Design review of a minibinder against a Rhodobacterales winged helix-turn-helix protein

This site on a winged helix-turn-helix domain-containing protein from Rhodobacterales posed a mixed chemical problem: a binder had to cover a hydrophobic patch while accommodating the acidic side chains around it, which are costly to strip of water. Structures and outcomes alike came from a predictive model, and nothing was measured at the bench.

Target sequence: MGRPSGTGKLAAHVGFFRELVAQDPDITLYELRDALSDSEGVTVHHSAIAGLLRRLGFTHKKSRWWPPSDDVRR

Starting binder, 85 residues: SPPPKNLLLLILMVFQQVKALPDERLRRRLMKKVKRLTKLRRKAKREGRKKYKREMKKIFREVAKELSGKNRRRIRRGMRRVLGQ

Computed backbone of the complex, before any changes:
């Protein structure tokens, strides 16, 4: 579980976010927020989504999400 | 379940259906088409959906033809909602 306040429900949606980012690395946090709301009826602040992605090992550089490298795999 | 509400979710649904295919060669071929749809969505956001709508519909139909009848119907339903007709 990530942050306990507004991010507690996001654990159930890890796969959803991972697949969206894998399919479209240029996706914005606002698009991810809207997609979650449209798909699951769950609304969260974009910072909670950013925190989740970073906990999963993604980095955001050059307006793009980069997957975890071999150095962070477990 | 209800059809996807927008193009992003429609492409995600297709991505998930293709990812679940057991045939690796077919899966890889269709994933290239999904990747093309993603690029077209980005272009449509910048340049307008009318310009790329016909090509996107063509690609969705090509992918749908290779999927199960249930998944094919879900794609057609999503296309009607998101792209019209």
């Amino acid at each position: 579980m990530g942050r306990p306040s507004g991010t507690g429900k996001l654990a159930a949606h890890v796969g959803f976010f991972r697949e969206l980012v894998a399919q479209d690395p240029d996706i914005t946090l606002y698009e991810l927020r809207d997609a979650l709301s449209d798909s699951e009826g769950v609304t969260v602040h974009h910072s909670a989504i950013a925190g989740l992605l970073r906990r999963l090992g993604f980095t955001h550089k050059k307006s793009r999400w980069w997957p975890p490298s071999d150095d962070v795999r477990r | 379940s209800p059809p996807p509400k927008n193009l992003l979710l429609l492409i995600l649904m297709v991505f998930q259906q293709v990812k679940a295919l057991p045939d690796e060669r077919l899966r890889r071929r269709l994933m290239k088409k999904v990747k093309r749809l993603t690029k077209l969505r980005r272009k449509a956001k910048r340049e307008g959906r009318k310009k790329y709508k016909r090509e996107m519909k063509k690609i969705f139909r090509e992918v749908a033809k290779e999927l199960s009848g249930k998944n094919r119907r879900r794609i057609r339903r999503g296309m009607r909602r998101v792209l019209g007709q």

On the binder's first helix, L8, L9 and L12 covered target F16, L20, I27 and A35, while binder F15 and K19 met target E19. On its second helix, R41, R42 and K45 faced target D24, D26 and E31. Each variant was built on the working design, the best so far, and replaced it only if favored over it.

The first variant combined L12H, M56L and K65A, and was favored by the calculation. Histidine lay against target F16, E19 and L20 as leucine had, while positions 56 and 65, on the binder's third helix, made no steady contact before or after. The contacts did not explain the gain. All three changes entered the working design.

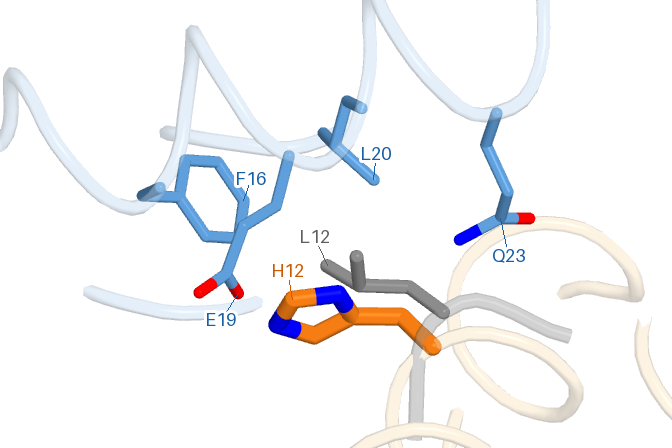
L12H beside target F16, E19, L20 and Q23, with the old side chain gray, the new one orange and target residues blue. Dashes in these pictures mark polar contacts in a single prediction; the discussion ignores those that don't recur across predictions.

L9I with F15D was less likely to bind, by the model. Isoleucine kept leucine's contacts with target F16 and A35 and added D38 and S39. Aspartate, however, gave up the ring's packing on target E19, and binder K19 lost its salt bridge there, suggesting that an acid was unwelcome beside that glutamate.

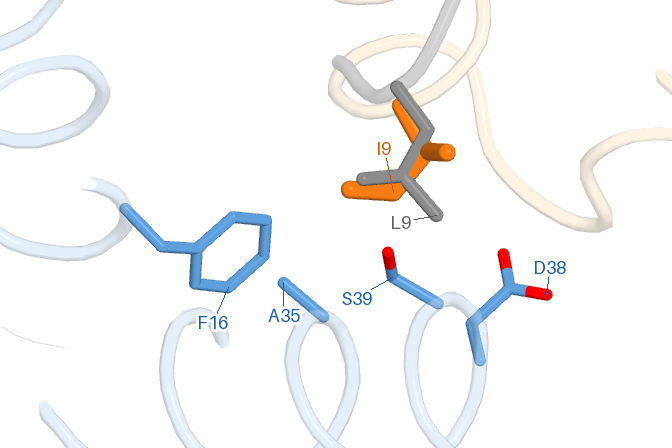
L9I with target F16, A35, D38 and S39.

The calculation strongly disfavored L8F, L9R and R42W together. The leucines had covered the hydrophobic patch, and binder R42 had paired with target D24 and D26; afterward the binder could not be placed with confidence. Disturbed packing and lost charge pairing were both plausible causes.

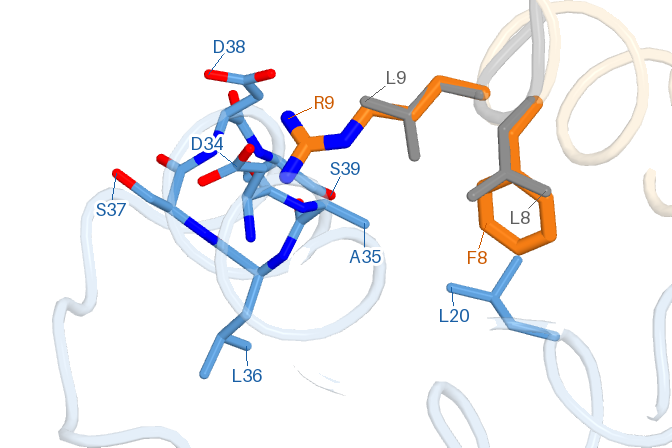
L8F and L9R laid onto the earlier design's pose, near target L20, D34, A35 and D38.

N6S and F15Y made the design more likely to bind, by the model, and both were kept. Serine in the binder's opening loop only grazed target D38, as asparagine had. Tyrosine retained the packing on target E19, added a hydrogen bond to it and reached Q23, so its hydroxyl offered a plausible reason for the gain. Elsewhere, binder R42 gained a salt bridge to target E31, and binder L8 left target L20.

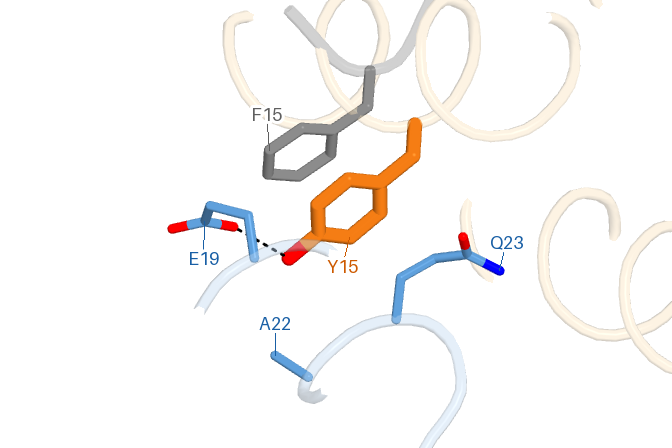
F15Y with target E19, A22 and Q23.

A variant carrying L9Y and V34Q was heavily disfavored by the calculation. Binder L9 had nestled among target F16, A35, D38 and S39, whereas V34, on the binder's second helix, only brushed target Q23. No reliable pose emerged, perhaps because tyrosine was too large for the leucine's place.

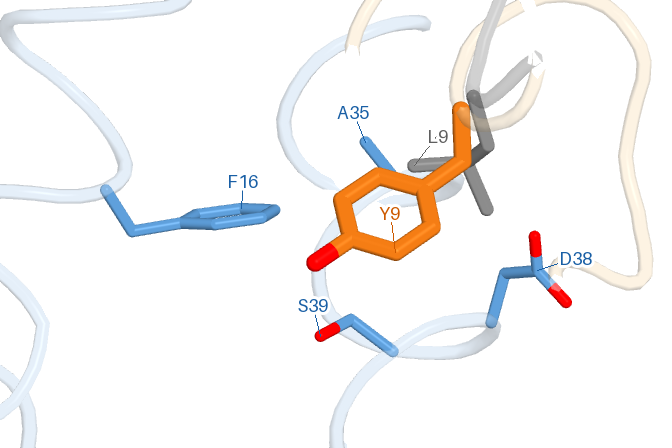
L9Y with target F16, A35, D38 and S39.

With L8F, Y15V and Q16E, the design was far less likely to bind, by the model, and its placement became uncertain. Binder L8 had rested on target I27 and E31. Valine could not supply the tyrosine's hydrogen bond to target E19, and Q16E put a like charge near that same acid, so any of the three might have contributed.

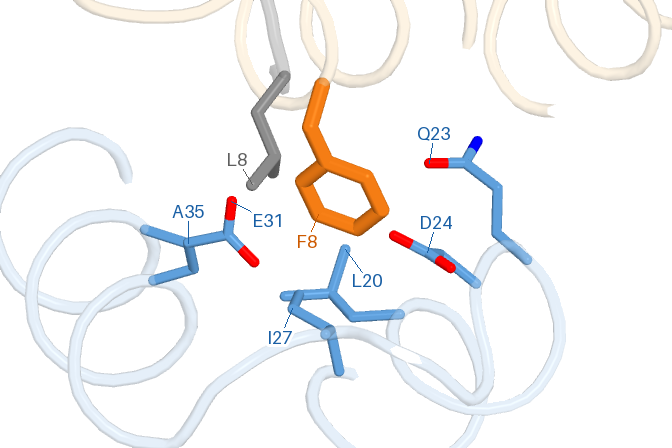
L8F with target L20, I27, E31 and A35.

Pairing K5R with L8F was strongly disfavored by the calculation. Binder K5 had leaned on target D38 from the opening loop, and the variant had no dependable pose. Since arginine preserved the charge, the rigid ring at binder position 8 seemed the likelier cause, though it was not tested alone.

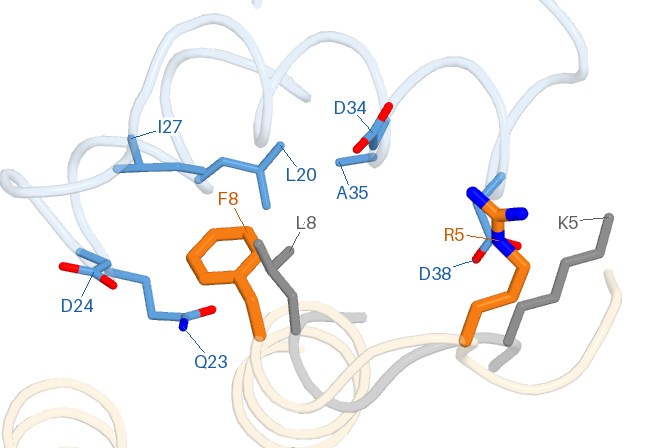
L8F and K5R with target L20, I27, D34 and D38.

Q16N and R42E left the design much less likely to bind, by the model. Asparagine lost only a glancing contact with target E19. Binder R42 had formed salt bridges to target D24 and E31 and a hydrogen bond to the backbone of D26. Glutamate instead set a negative charge close to target D24 and D26, probably turning attraction into repulsion.

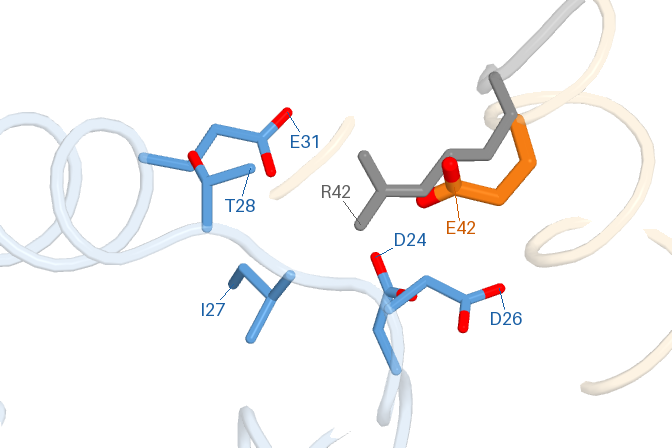
R42E with target D24, D26 and E31.

The combination of L9R, K19R and R41F was sharply disfavored by the calculation. The pose shifted, with binder R9 leaving target F16 to pair with D34 and D38. Binder R19 met target A12 in place of E19, and binder F41 lay on target L20 without the former salt bridges to D24 and E31. The new contacts apparently did not make up for the original arrangement.

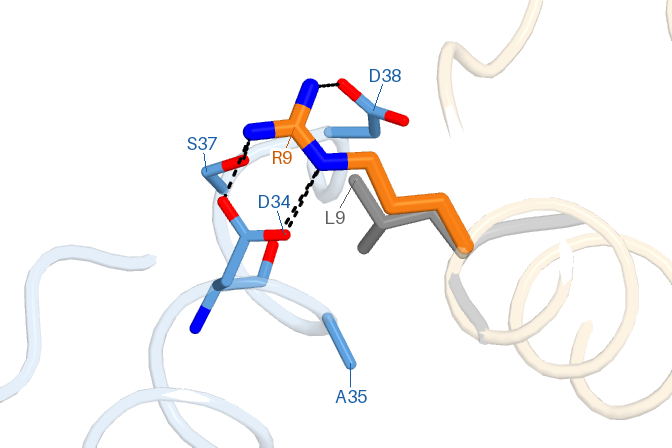
L9R with the old binder laid onto the new pose, near target D34, A35, S37 and D38.

By the model, K5I, L8I and Y15E together were far less likely to bind. Binder I5 still touched target D38, and binder I8 lay against target L20, Q23 and I27. Glutamate held none of the tyrosine's contacts, while the links from binder K19 to target E19 and from binder T38 to target D24 disappeared, as did T38's hydrogen bond. As with F15D, repulsion from target E19 was a reasonable inference.

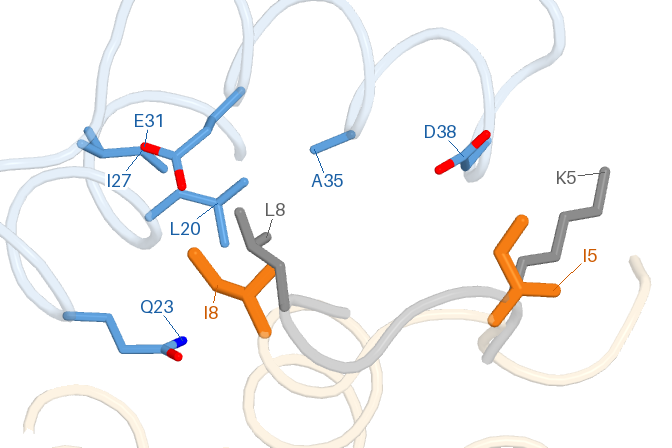
L8I and K5I with target L20, Q23, I27 and D38.

The calculation heavily disfavored L8Y with K45P. Both original residues had met target E31, the leucine through packing and the lysine through a salt bridge, and no trustworthy pose remained. Tyrosine may have crowded the interface, while proline removed a charge and may have distorted the binder's second helix.

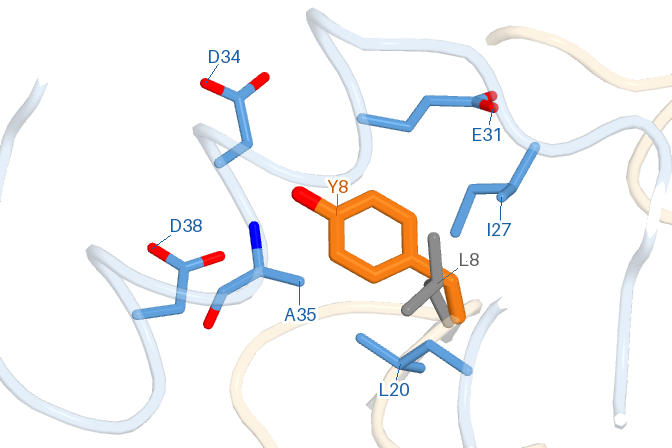
L8Y with target L20, I27, E31 and A35.

Changing L8F, K19M and R41I at once made binding much less likely, by the model, which could not settle on a placement. Besides enlarging the side chain next to target I27, the variant removed the charges that had paired binder K19 with target E19 and binder R41 with target D24 and E31. Hydrophobic replacements presumably served those acids poorly.

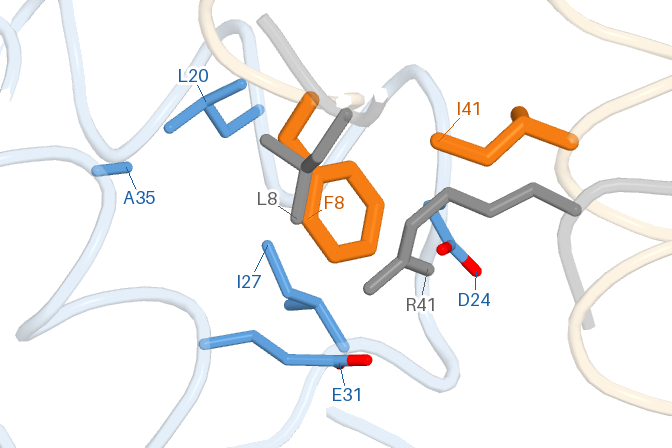
L8F and R41I with target L20, D24, I27 and E31.

L8N plus R42V was strongly disfavored by the calculation. The pose was too uncertain to read new contacts. Asparagine put a polar amide where leucine had met target I27, and valine lacked the reach and charge with which arginine had engaged target D24 and E31, so both helices may have lost their hold.

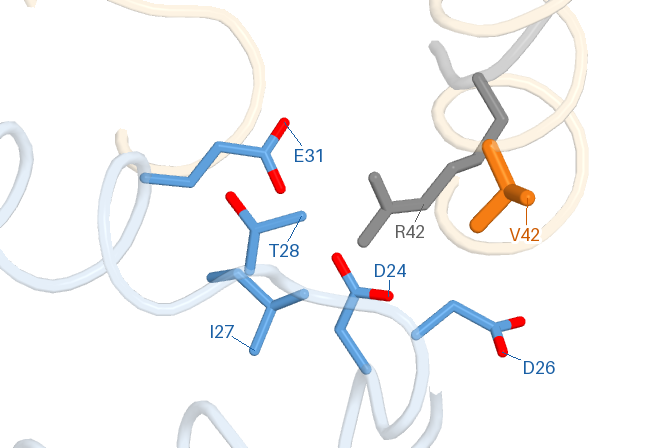
R42V with target D24, D26 and E31.

The variant with Y15K and K45M was far less likely to bind, by the model. Lysine only skimmed target E19 and Q23, where tyrosine had packed, and methionine touched target E31 without the former salt bridge. A complementary charge at binder position 15 appeared to be no substitute for the ring, although the two losses could not be separated.

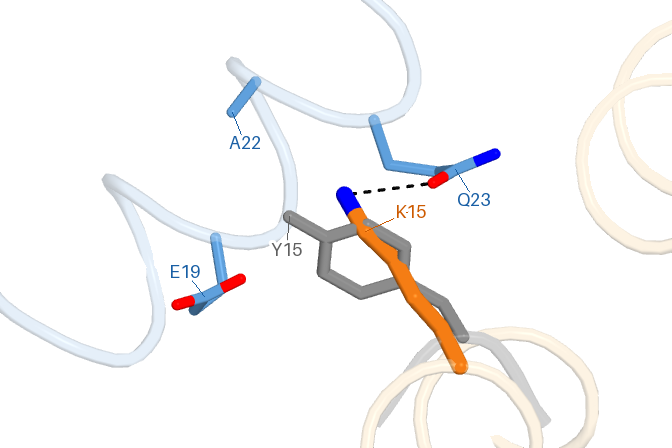
Y15K with target E19, A22 and Q23.

Together, S6K, Q16R and K19Y were sharply disfavored by the calculation, and gave no credible pose. Binder S6 and Q16 had made only marginal contacts, whereas binder K19 had paired with target E19. Losing that pair may have mattered, and adding positive charge elsewhere did not rescue the variant.

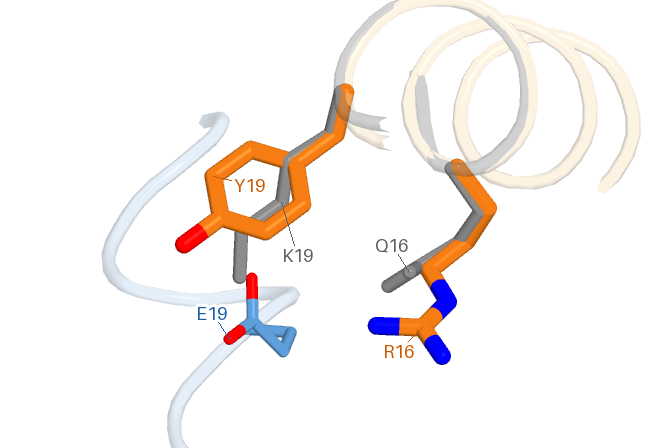
Q16R and K19Y laid onto the earlier design's pose, near target E19.

K5H, L8F and K45H yielded a design much less likely to bind, by the model. Its position on the target was unresolved, as in every variant containing L8F. Histidine is also mostly uncharged at neutral pH, so it probably stood in poorly for the lysines beside target D38 and E31.

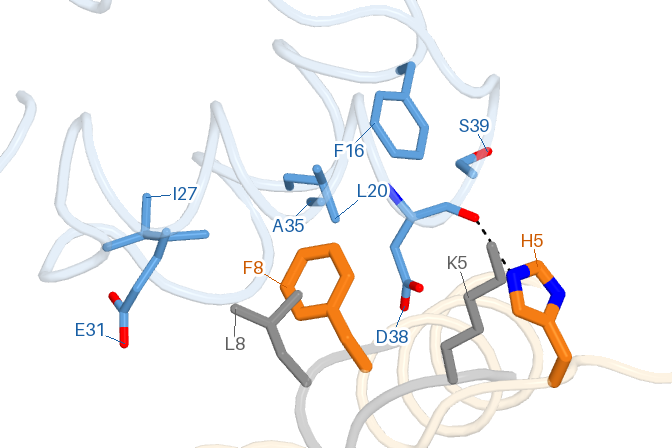
L8F and K5H with target F16, L20, I27 and D38.

The calculation strongly disfavored the set L9H, I11V and R42N, leaving the pose in doubt. Binder I11 had scarcely reached target Q23. The more probable causes were a polar ring where binder L9 had covered target F16 and A35, and a short neutral amide where binder R42 had bridged target D24 and E31.

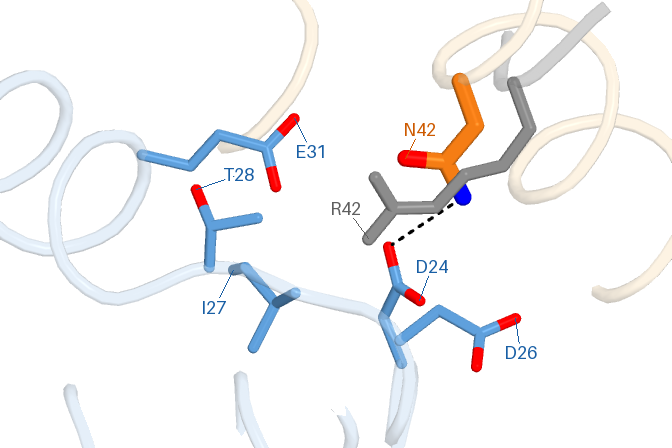
R42N with target D24, D26 and E31.

I11V with R76L was favored by the calculation, and both changes joined the working design. Valine, like isoleucine, only brushed target Q23, and position 76 on the binder's fourth helix had no lasting contact either way. Binder H12 gained a hydrogen bond to target Q23. The smaller neighbor may have made room for it, but neither change could be credited alone.

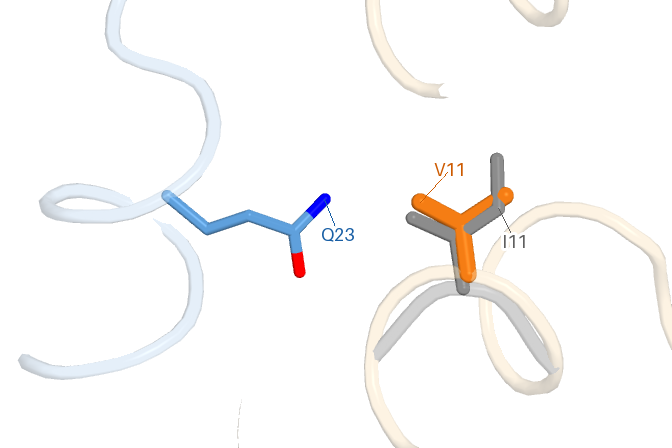
I11V with target Q23.

S6F and R42F made the design far less likely to bind, by the model, and no convincing pose was found. Serine had been peripheral, near target D38. Phenylalanine at binder position 42 could reproduce neither the salt bridges to target D24 and E31 nor the hydrogen bond to the D26 backbone, which was probably the greater loss.

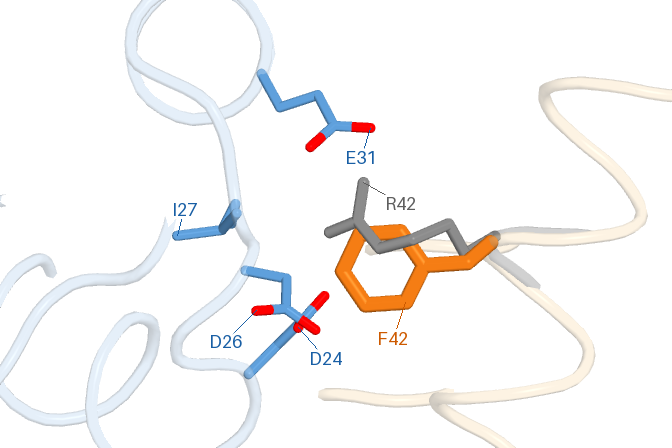
R42F laid onto the earlier design's pose, near target D24, D26, I27 and E31.

The best design overall carried N6S, I11V, L12H, F15Y, M56L, K65A and R76L. The calculation favored it greatly over the start, and its predicted interface was confident.

Final sequence: SPPPKSLLLLVHMVYQQVKALPDERLRRRLMKKVKRLTKLRRKAKREGRKKYKRELKKIFREVAAELSGKNRRRILRGMRRVLGQ

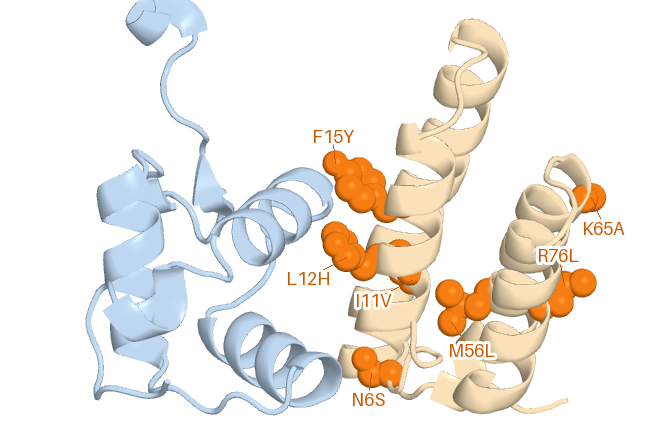
The final complex, with the target pale blue, the binder pale orange and side chains that differ from the start as orange spheres.

The predictions favored a binder with leucines at positions 8 and 9, the latter seated against target F16 and A35. Every variant that put an aromatic, polar, charged or beta-branched residue at either position was disfavored, though always alongside other changes. Farther along the first helix, the preferred design offered H12 for a hydrogen bond to target Q23, and Y15 and K19 to engage target E19 through packing, a hydrogen bond and a salt bridge. Variants lacking a ring at binder position 15 all fared worse.

On the binder's second helix, the predictions favored keeping R41, R42 and K45 against target D24 and E31, with binder R42 also reaching the target D26 backbone. Binder T38, never varied, supplied a further hydrogen bond to target Q23. The changes to avoid, by the model, were added bulk at binder positions 8 and 9, acids at 15 or 42, and loss of the basic side chains that paired with the target's acidic rim.